A tyrosine on a helical stretch of the target, an SH3b domain-containing protein, stands out in a site otherwise made of strands and loops. Here a 92-residue minibinder is mutated against that site, and each trial is compared with the best design so far, called the template. All structures are predictions, and every change in binding is computed from them rather than measured.

Target sequence: MAESTVTPETPETLESLEPLEDRTQEAEPSEATEAVALASATTGYPVVAQVNVRSGPGTSYRKVGTVSAGSLVAISCQTPGQNIVGPLGTSNIWDRIGSGRYVSDTYVRTGSDGFVAPRC

Starting binder: GKFRFRIEIVDEDGELVEDLTLELEKRFLRGRTRSEKVQFFENQFIDLVDNFEDRLRRRRRRLSDAEIERLVATLRALGRVALAEFKALLDQ

A model of the two together, with the target as the first chain:
Amino acid sequence: MAESTVTPETPETLESLEPLEDRTQEAEPSEATEAVALASATTGYPVVAQVNVRSGPGTSYRKVGTVSAGSLVAISCQTPGQNIVGPLGTSNIWDRIGSGRYVSDTYVRTGSDGFVAPRC
Amino acid sequence: GKFRFRIEIVDEDGELVEDLTLELEKRFLRGRTRSEKVQFFENQFIDLVDNFEDRLRRRRRRLSDAEIERLVATLRALGRVALAEFKALLDQ
Repeated sequence: MAESTVTPETPETLESLEPLEDRTQEAEPSEATEAVALASATTGYPVVAQVNVRSGPGTSYRKVGTVSAGSLVAISCQTPGQNIVGPLGTSNIWDRIGSGRYVSDTYVRTGSDGFVAPRC
Repeated sequence: GKFRFRIEIVDEDGELVEDLTLELEKRFLRGRTRSEKVQFFENQFIDLVDNFEDRLRRRRRRLSDAEIERLVATLRALGRVALAEFKALLDQ
């Protein structure tokens, strides 16, 4: 039986990247992207990293789609669900972005750590 | 920068069935505890598994449910290896 493998593609260096380089990283390398995201916060909110869209407020719900980093989503309502440690923080808030389409709020830059839309 | 983990799944004949990459952007890990970094990894991996399963179900040659379950189980096992490697990187 042939073996499946995992190959870490980070360089095999002592610099393993965690401590010094990341802590001293310059101004957000996506400053223009974040600035554009803030400037376009009208009816849509930018998604900061690719995320799977779920049929309900948790990863146990069926995947129904994907949203790319930089895409804008409208939030029709928000509801508590599974707690997610995501790119923007930790939260149990999920955003409804369409009929049967939910994403963790931790991927959506709303400018607030609370609700910005009605409860579902 | 990113942490990247390349995962290769092969069949019984050694032929590459799938070639997947788990990527974690380091900017999303700054200021997080070790436990939060591990949870972030785990959440990203859940999405990788779901995307993989979707891809398997959309193949032109239909796979049985049993074949899909086996491949998904293999990916989950490799994810545990990738997580262990990630933890080792965090502990440096």

The binder's first strand pairs with the target's N-terminal segment at Thr5, Thr7 and Glu9, and its second helix lies against the same segment. Its first helix meets that tyrosine, Tyr107, along with target Asn52, Arg54, Lys63 and the loop from Ile84 to Pro87.

The first trial is E8R+T74E, and the predicted interaction gains strength over the starting design. On the first strand, Arg8 keeps the backbone pairing with target Thr5 but loses the glutamate's side-chain hydrogen bond. On the second helix, Glu74 packs against target Ser4 and hydrogen-bonds to it, where threonine only grazed it. Neither mutation can be credited alone, and both enter the template.

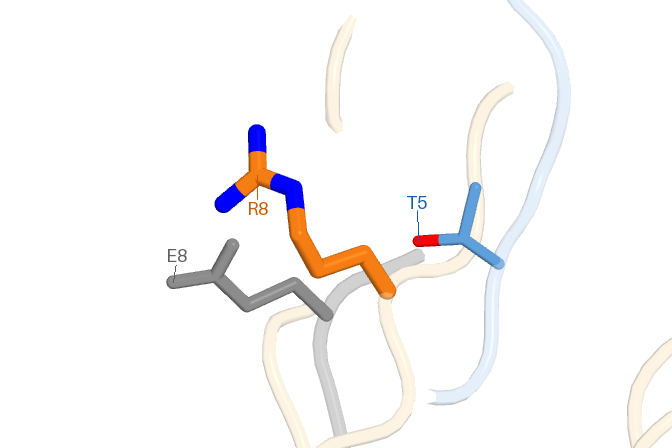
E8R beside target Thr5, with the old side chain in gray, the new one in orange and the target in blue. These views use one predicted model apiece and draw its polar contacts as dashes; the text follows the consensus of the predictions, so the two can differ.

The D47Q variant is predicted to bind about as well as the template. On the first helix, glutamine stays against target Asn52 but exchanges the aspartate's salt bridge to target Arg54 for a hydrogen bond to Tyr107. Loss and gain appear to cancel, and the template is unchanged.

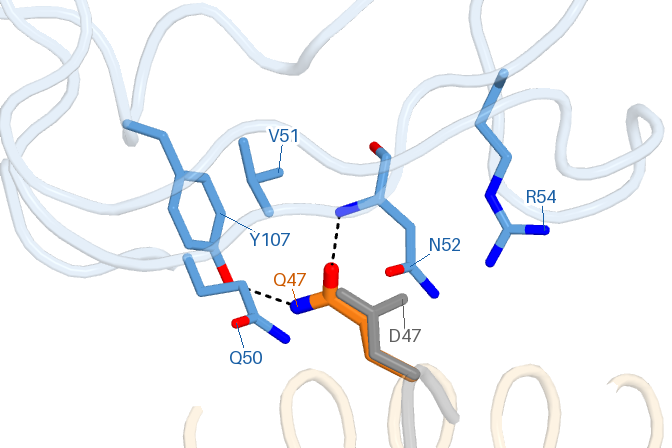
D47Q among target Asn52, Arg54 and Tyr107.

For G1Y+N43M+D54Y, we would expect binding to be far weaker than the template's. Binder Gly1 hardly met the target, but on the first helix Asn43 touched target Ile84 and hydrogen-bonded to Tyr107, while Asp54 formed a salt bridge with target Lys63. Losing these polar partners may be costly, though the variant yields no reliable pose to confirm it. It is discarded.

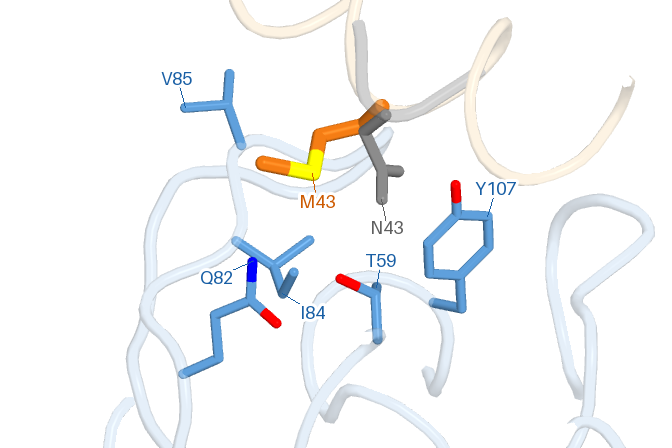
N43M with target Ile84, Val85 and Tyr107.

Against the target, the V10T+D50Y form is computed to perform far worse than the template. Val10, on the first strand, rested against target Glu3 and Ser4, and Asp50, on the first helix, paired with target Arg54. The mutations make one contact more polar and remove the charge from the other. With the variant's placement uncertain, either could be responsible, and neither is kept.

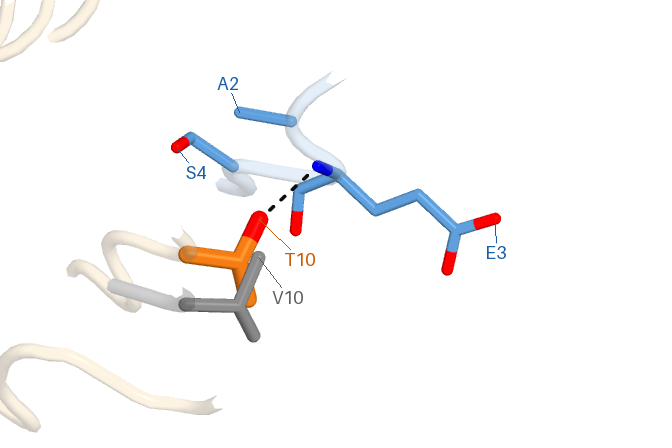
V10T beside target Ala2, Glu3 and Ser4.

The modelled interaction of R27G+F28L+R32L loses a great deal of strength against the template. In this binder loop, Arg27 only brushed target Val48, Phe28 lay against target Val48, Ala49 and Pro87, and Arg32 hydrogen-bonded to the backbone of target Gly86. Removing the aromatic ring from that nonpolar patch is a plausible cause, but no dependable complex emerges. The original loop stays.

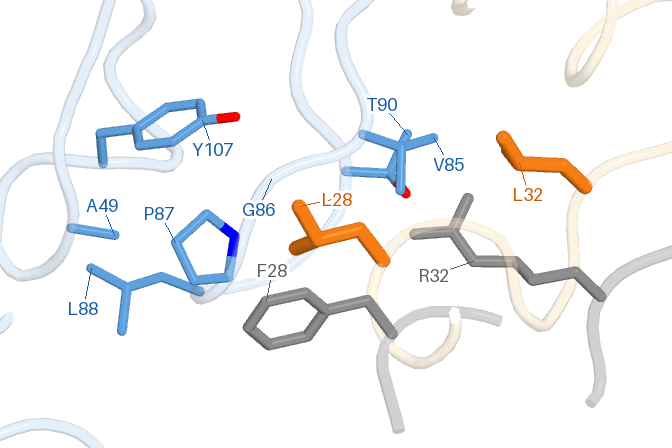
F28L+R32L near target Ala49, Val85, Gly86 and Pro87.

The F5T variant is predicted to bind worse. Phe5, on the first strand, packed against target Pro8, whereas the small threonine merely skims target Val6 and Thr7. The binder shifts, and its Arg6, Ile7 and Arg8 lose contacts, including the backbone pairing with target Thr5. The ring seems to hold the strand in place, and it is retained.

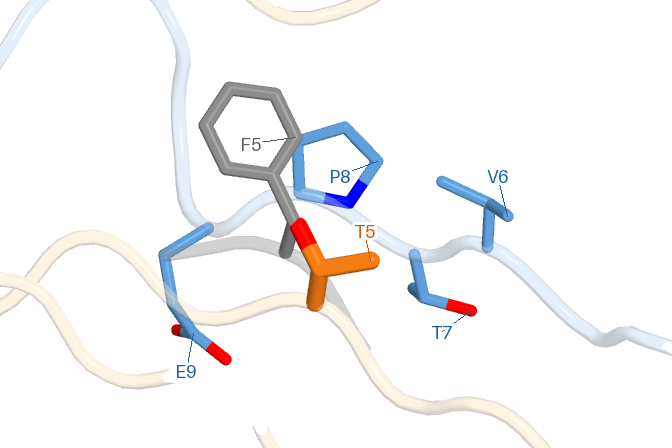
F5T along target Val6 to Glu9.

With E85V, expected binding is weaker than the template's. Both side chains reach from the second helix to target Pro8, so the contacts do not explain the loss. Valine is shorter and, being β-branched, less suited to a helix, which may contribute. The mutation is dropped.

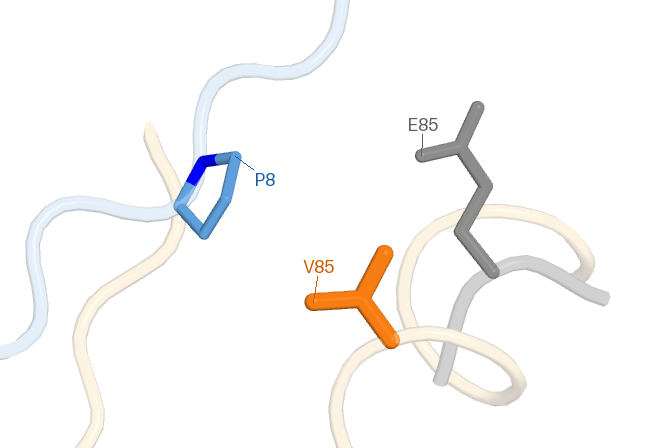
E85V beside target Pro8.

The Q39I form performs far worse than the template in the prediction. On the first helix, isoleucine lies against target Val85 just as glutamine did, leaving so large a loss unexplained. A more hydrophobic side chain need not help even opposite a nonpolar partner, and Gln39 stays.

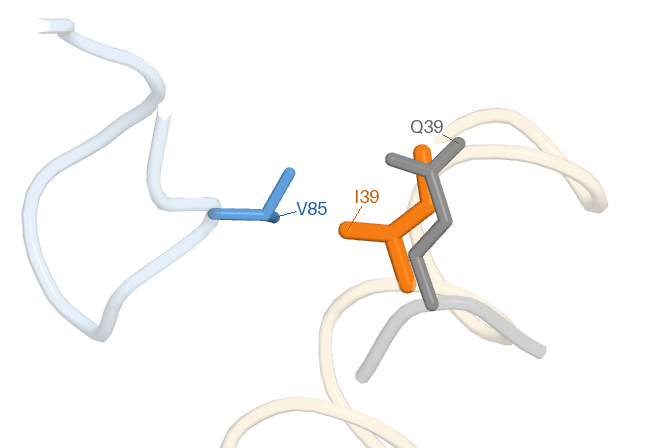
Q39I beside target Val85.

The computed interaction of R6M+V10S loses strength against the template. On the first strand, Met6 preserves the backbone pairing with target Thr7 but lacks the arginine's packing against target Glu9. Ser10 hydrogen-bonds to the backbone of target Glu3 and gives up Ser4, while binder Arg32 gains a bond to target Thr90. The new hydrogen bonds apparently do not repay the lost packing, and the pair is set aside.

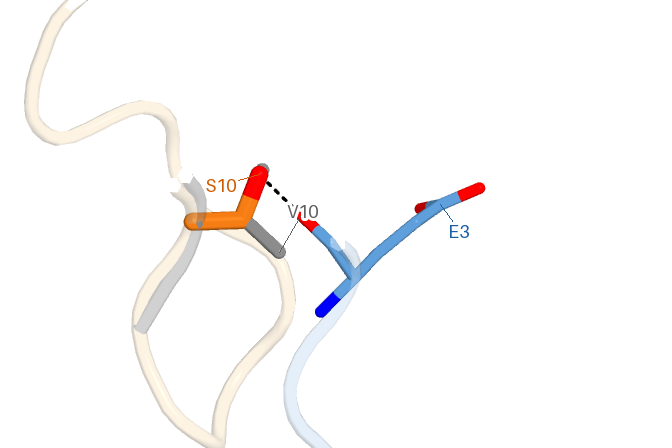
V10S beside target Glu3, with the old binder superposed on the new pose.

The V10L+E74W variant is predicted to bind far worse. Binder Val10 and Glu74 both contacted target Ser4, from strand and helix respectively. Larger side chains may crowd that spot, and tryptophan cannot accept a hydrogen bond as glutamate does. Without a trustworthy pose this remains conjecture, and the template stands.

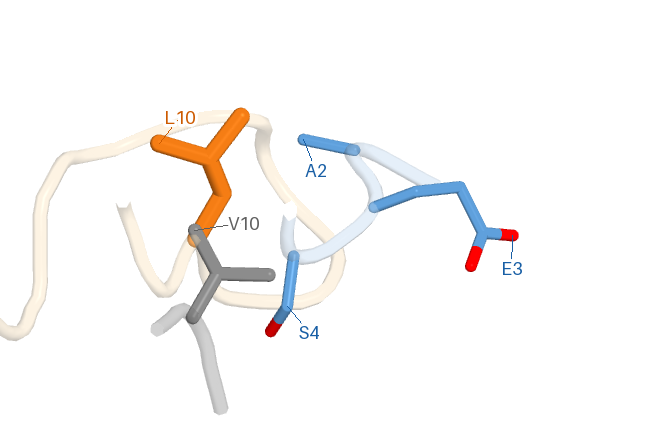
V10L near target Ala2, Glu3 and Ser4, with the variant superposed on the earlier design's pose.

For E74A, we would expect weaker binding than the template's. Alanine loses both the hydrogen bond and the packing with target Ser4. The binder also moves, so that its Val10 no longer packs against that serine, nor its Arg6 against target Glu9. This single mutation suggests that Glu74, which is kept, helps seat the target's N-terminal segment.

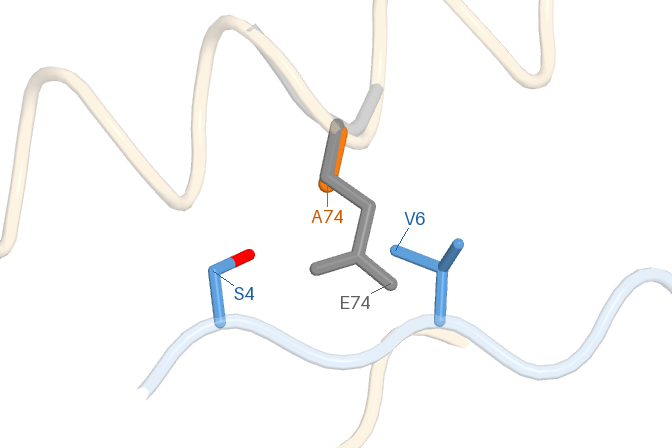
E74A near target Ser4 and Val6, with the old binder superposed on the new pose.

Against the target, the Q44E form is modelled to perform better than the template. This first-helix position hydrogen-bonds to target Tyr107 before and after. A carboxylate may be a better acceptor for the phenolic hydroxyl than an amide of similar size. Glu44 joins the template.

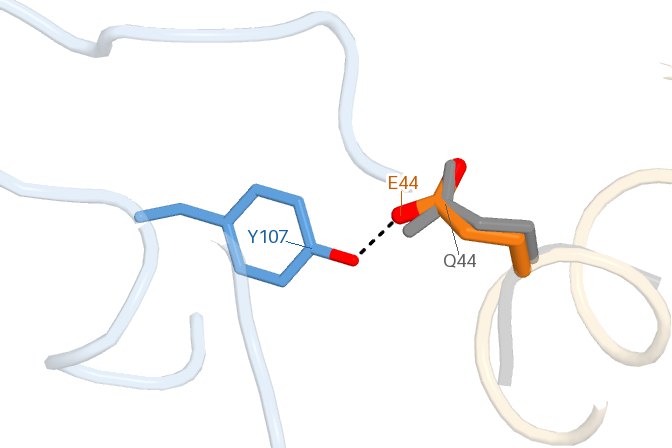
Q44E beside target Tyr107.

The predicted interaction of R32M+D47Q+E85M gains strength over this new template. In the binder loop, Met32 gives up contacts with target Gly86 and Gly89 to lie against Val85, and binder Phe28 picks up packing against target Val48. Gln47 again trades target Arg54 for Tyr107, and binder Met85 reaches target Val6 as well as Pro8. Since D47Q alone was neutral earlier, the methionines' nonpolar packing may supply the gain, although Gln47 could behave differently beside Glu44. All three are carried forward.

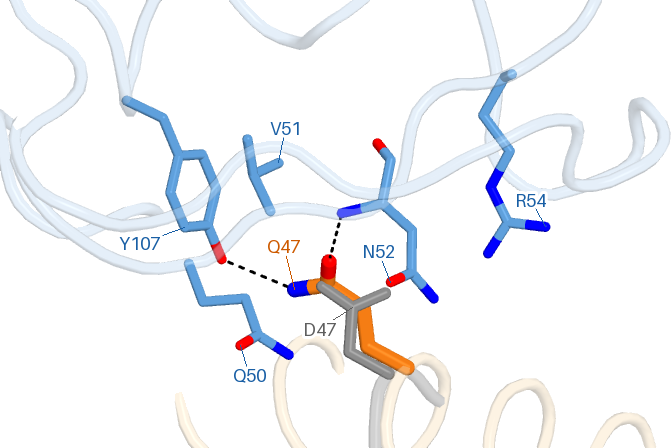
D47Q with target Asn52, Arg54 and Tyr107.

The E12A+A77R variant and the template are predicted to bind about equally. Binder loop position 12 makes no lasting contact in either form, and Arg77 on the second helix only grazes target Ser4. Neither mutation is adopted.

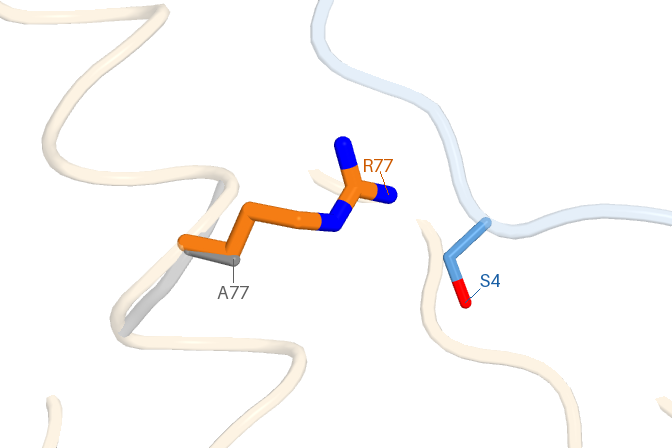
A77R near target Ser4.

For E25P, expected binding is on par with the template's. Neither residue at this second-strand position engages the target, and binder Phe28 loses its contact with target Val48 at no evident cost. Glu25 remains.

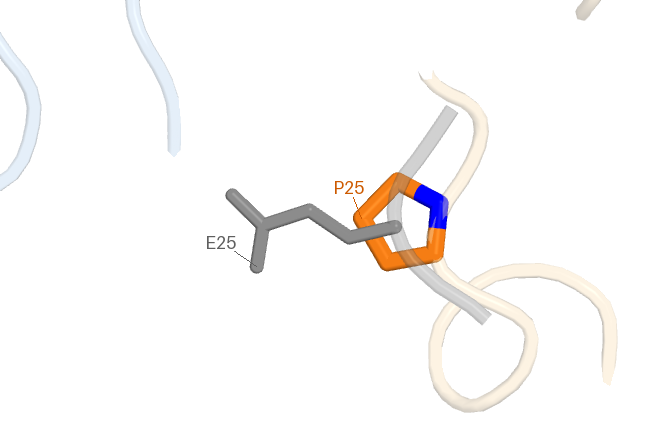
E25P, with no target residue near enough to be drawn.

The E15R+L89M form performs on a par with the template in the model. Binder loop position 15 stays free of steady contact, while Met89 on the second helix newly meets target Pro8. Binder Phe5 and Met85 already cover that proline, so further packing may add little. The pair is not taken up.

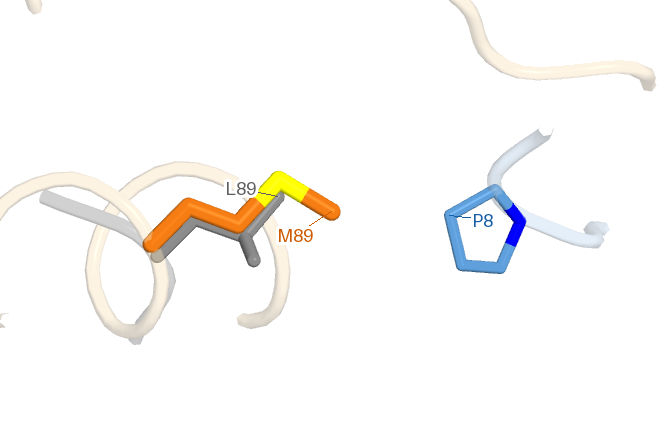
L89M beside target Pro8.

The best design overall is therefore E8R+R32M+Q44E+D47Q+T74E+E85M. Its interface is modelled with confidence, and it is predicted to bind far better than the starting design.

Final binder: GKFRFRIRIVDEDGELVEDLTLELEKRFLRGMTRSEKVQFFENEFIQLVDNFEDRLRRRRRRLSDAEIERLVAELRALGRVALAMFKALLDQ

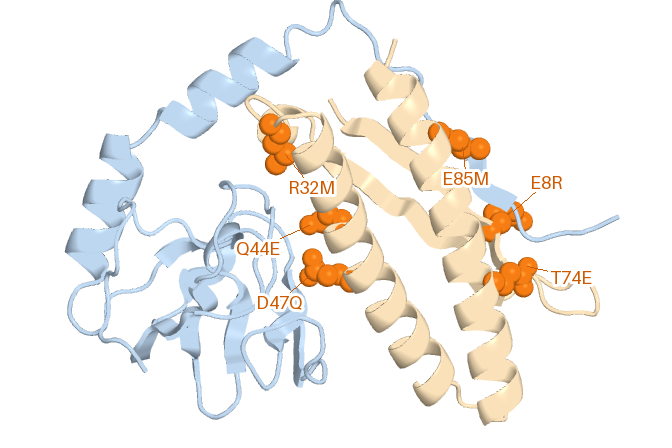
The final complex, with the target in pale blue, the binder in pale orange and the side chains that differ from the start as orange spheres.

The predictions favor a binder whose first strand pairs with the target's N-terminal segment through the backbone at positions 4, 6 and 8. Around that pairing, they favor an aromatic Phe5 and a long side chain such as Met85 against target Pro8, nonpolar Ile7, Leu78 and Val81 against target Val6, and a compact Val10 and hydrogen-bonding Glu74 at target Ser4.

On the body of the target, the favored binder offers Tyr107 polar partners in Asn43, Gln47 and especially the carboxylate of Glu44. It keeps acidic Asp50 and Asp54 opposite target Arg54 and Lys63, and covers the target's Val85 to Pro87 loop with Phe28, Met32, Gln39 and Phe40, though several of these were never varied alone. The predictions argue against shrinking binder positions 5 and 74, against β-branched residues at 39 and 85 and, less directly, against replacing Val10 or the acidic partners of the target's basic residues.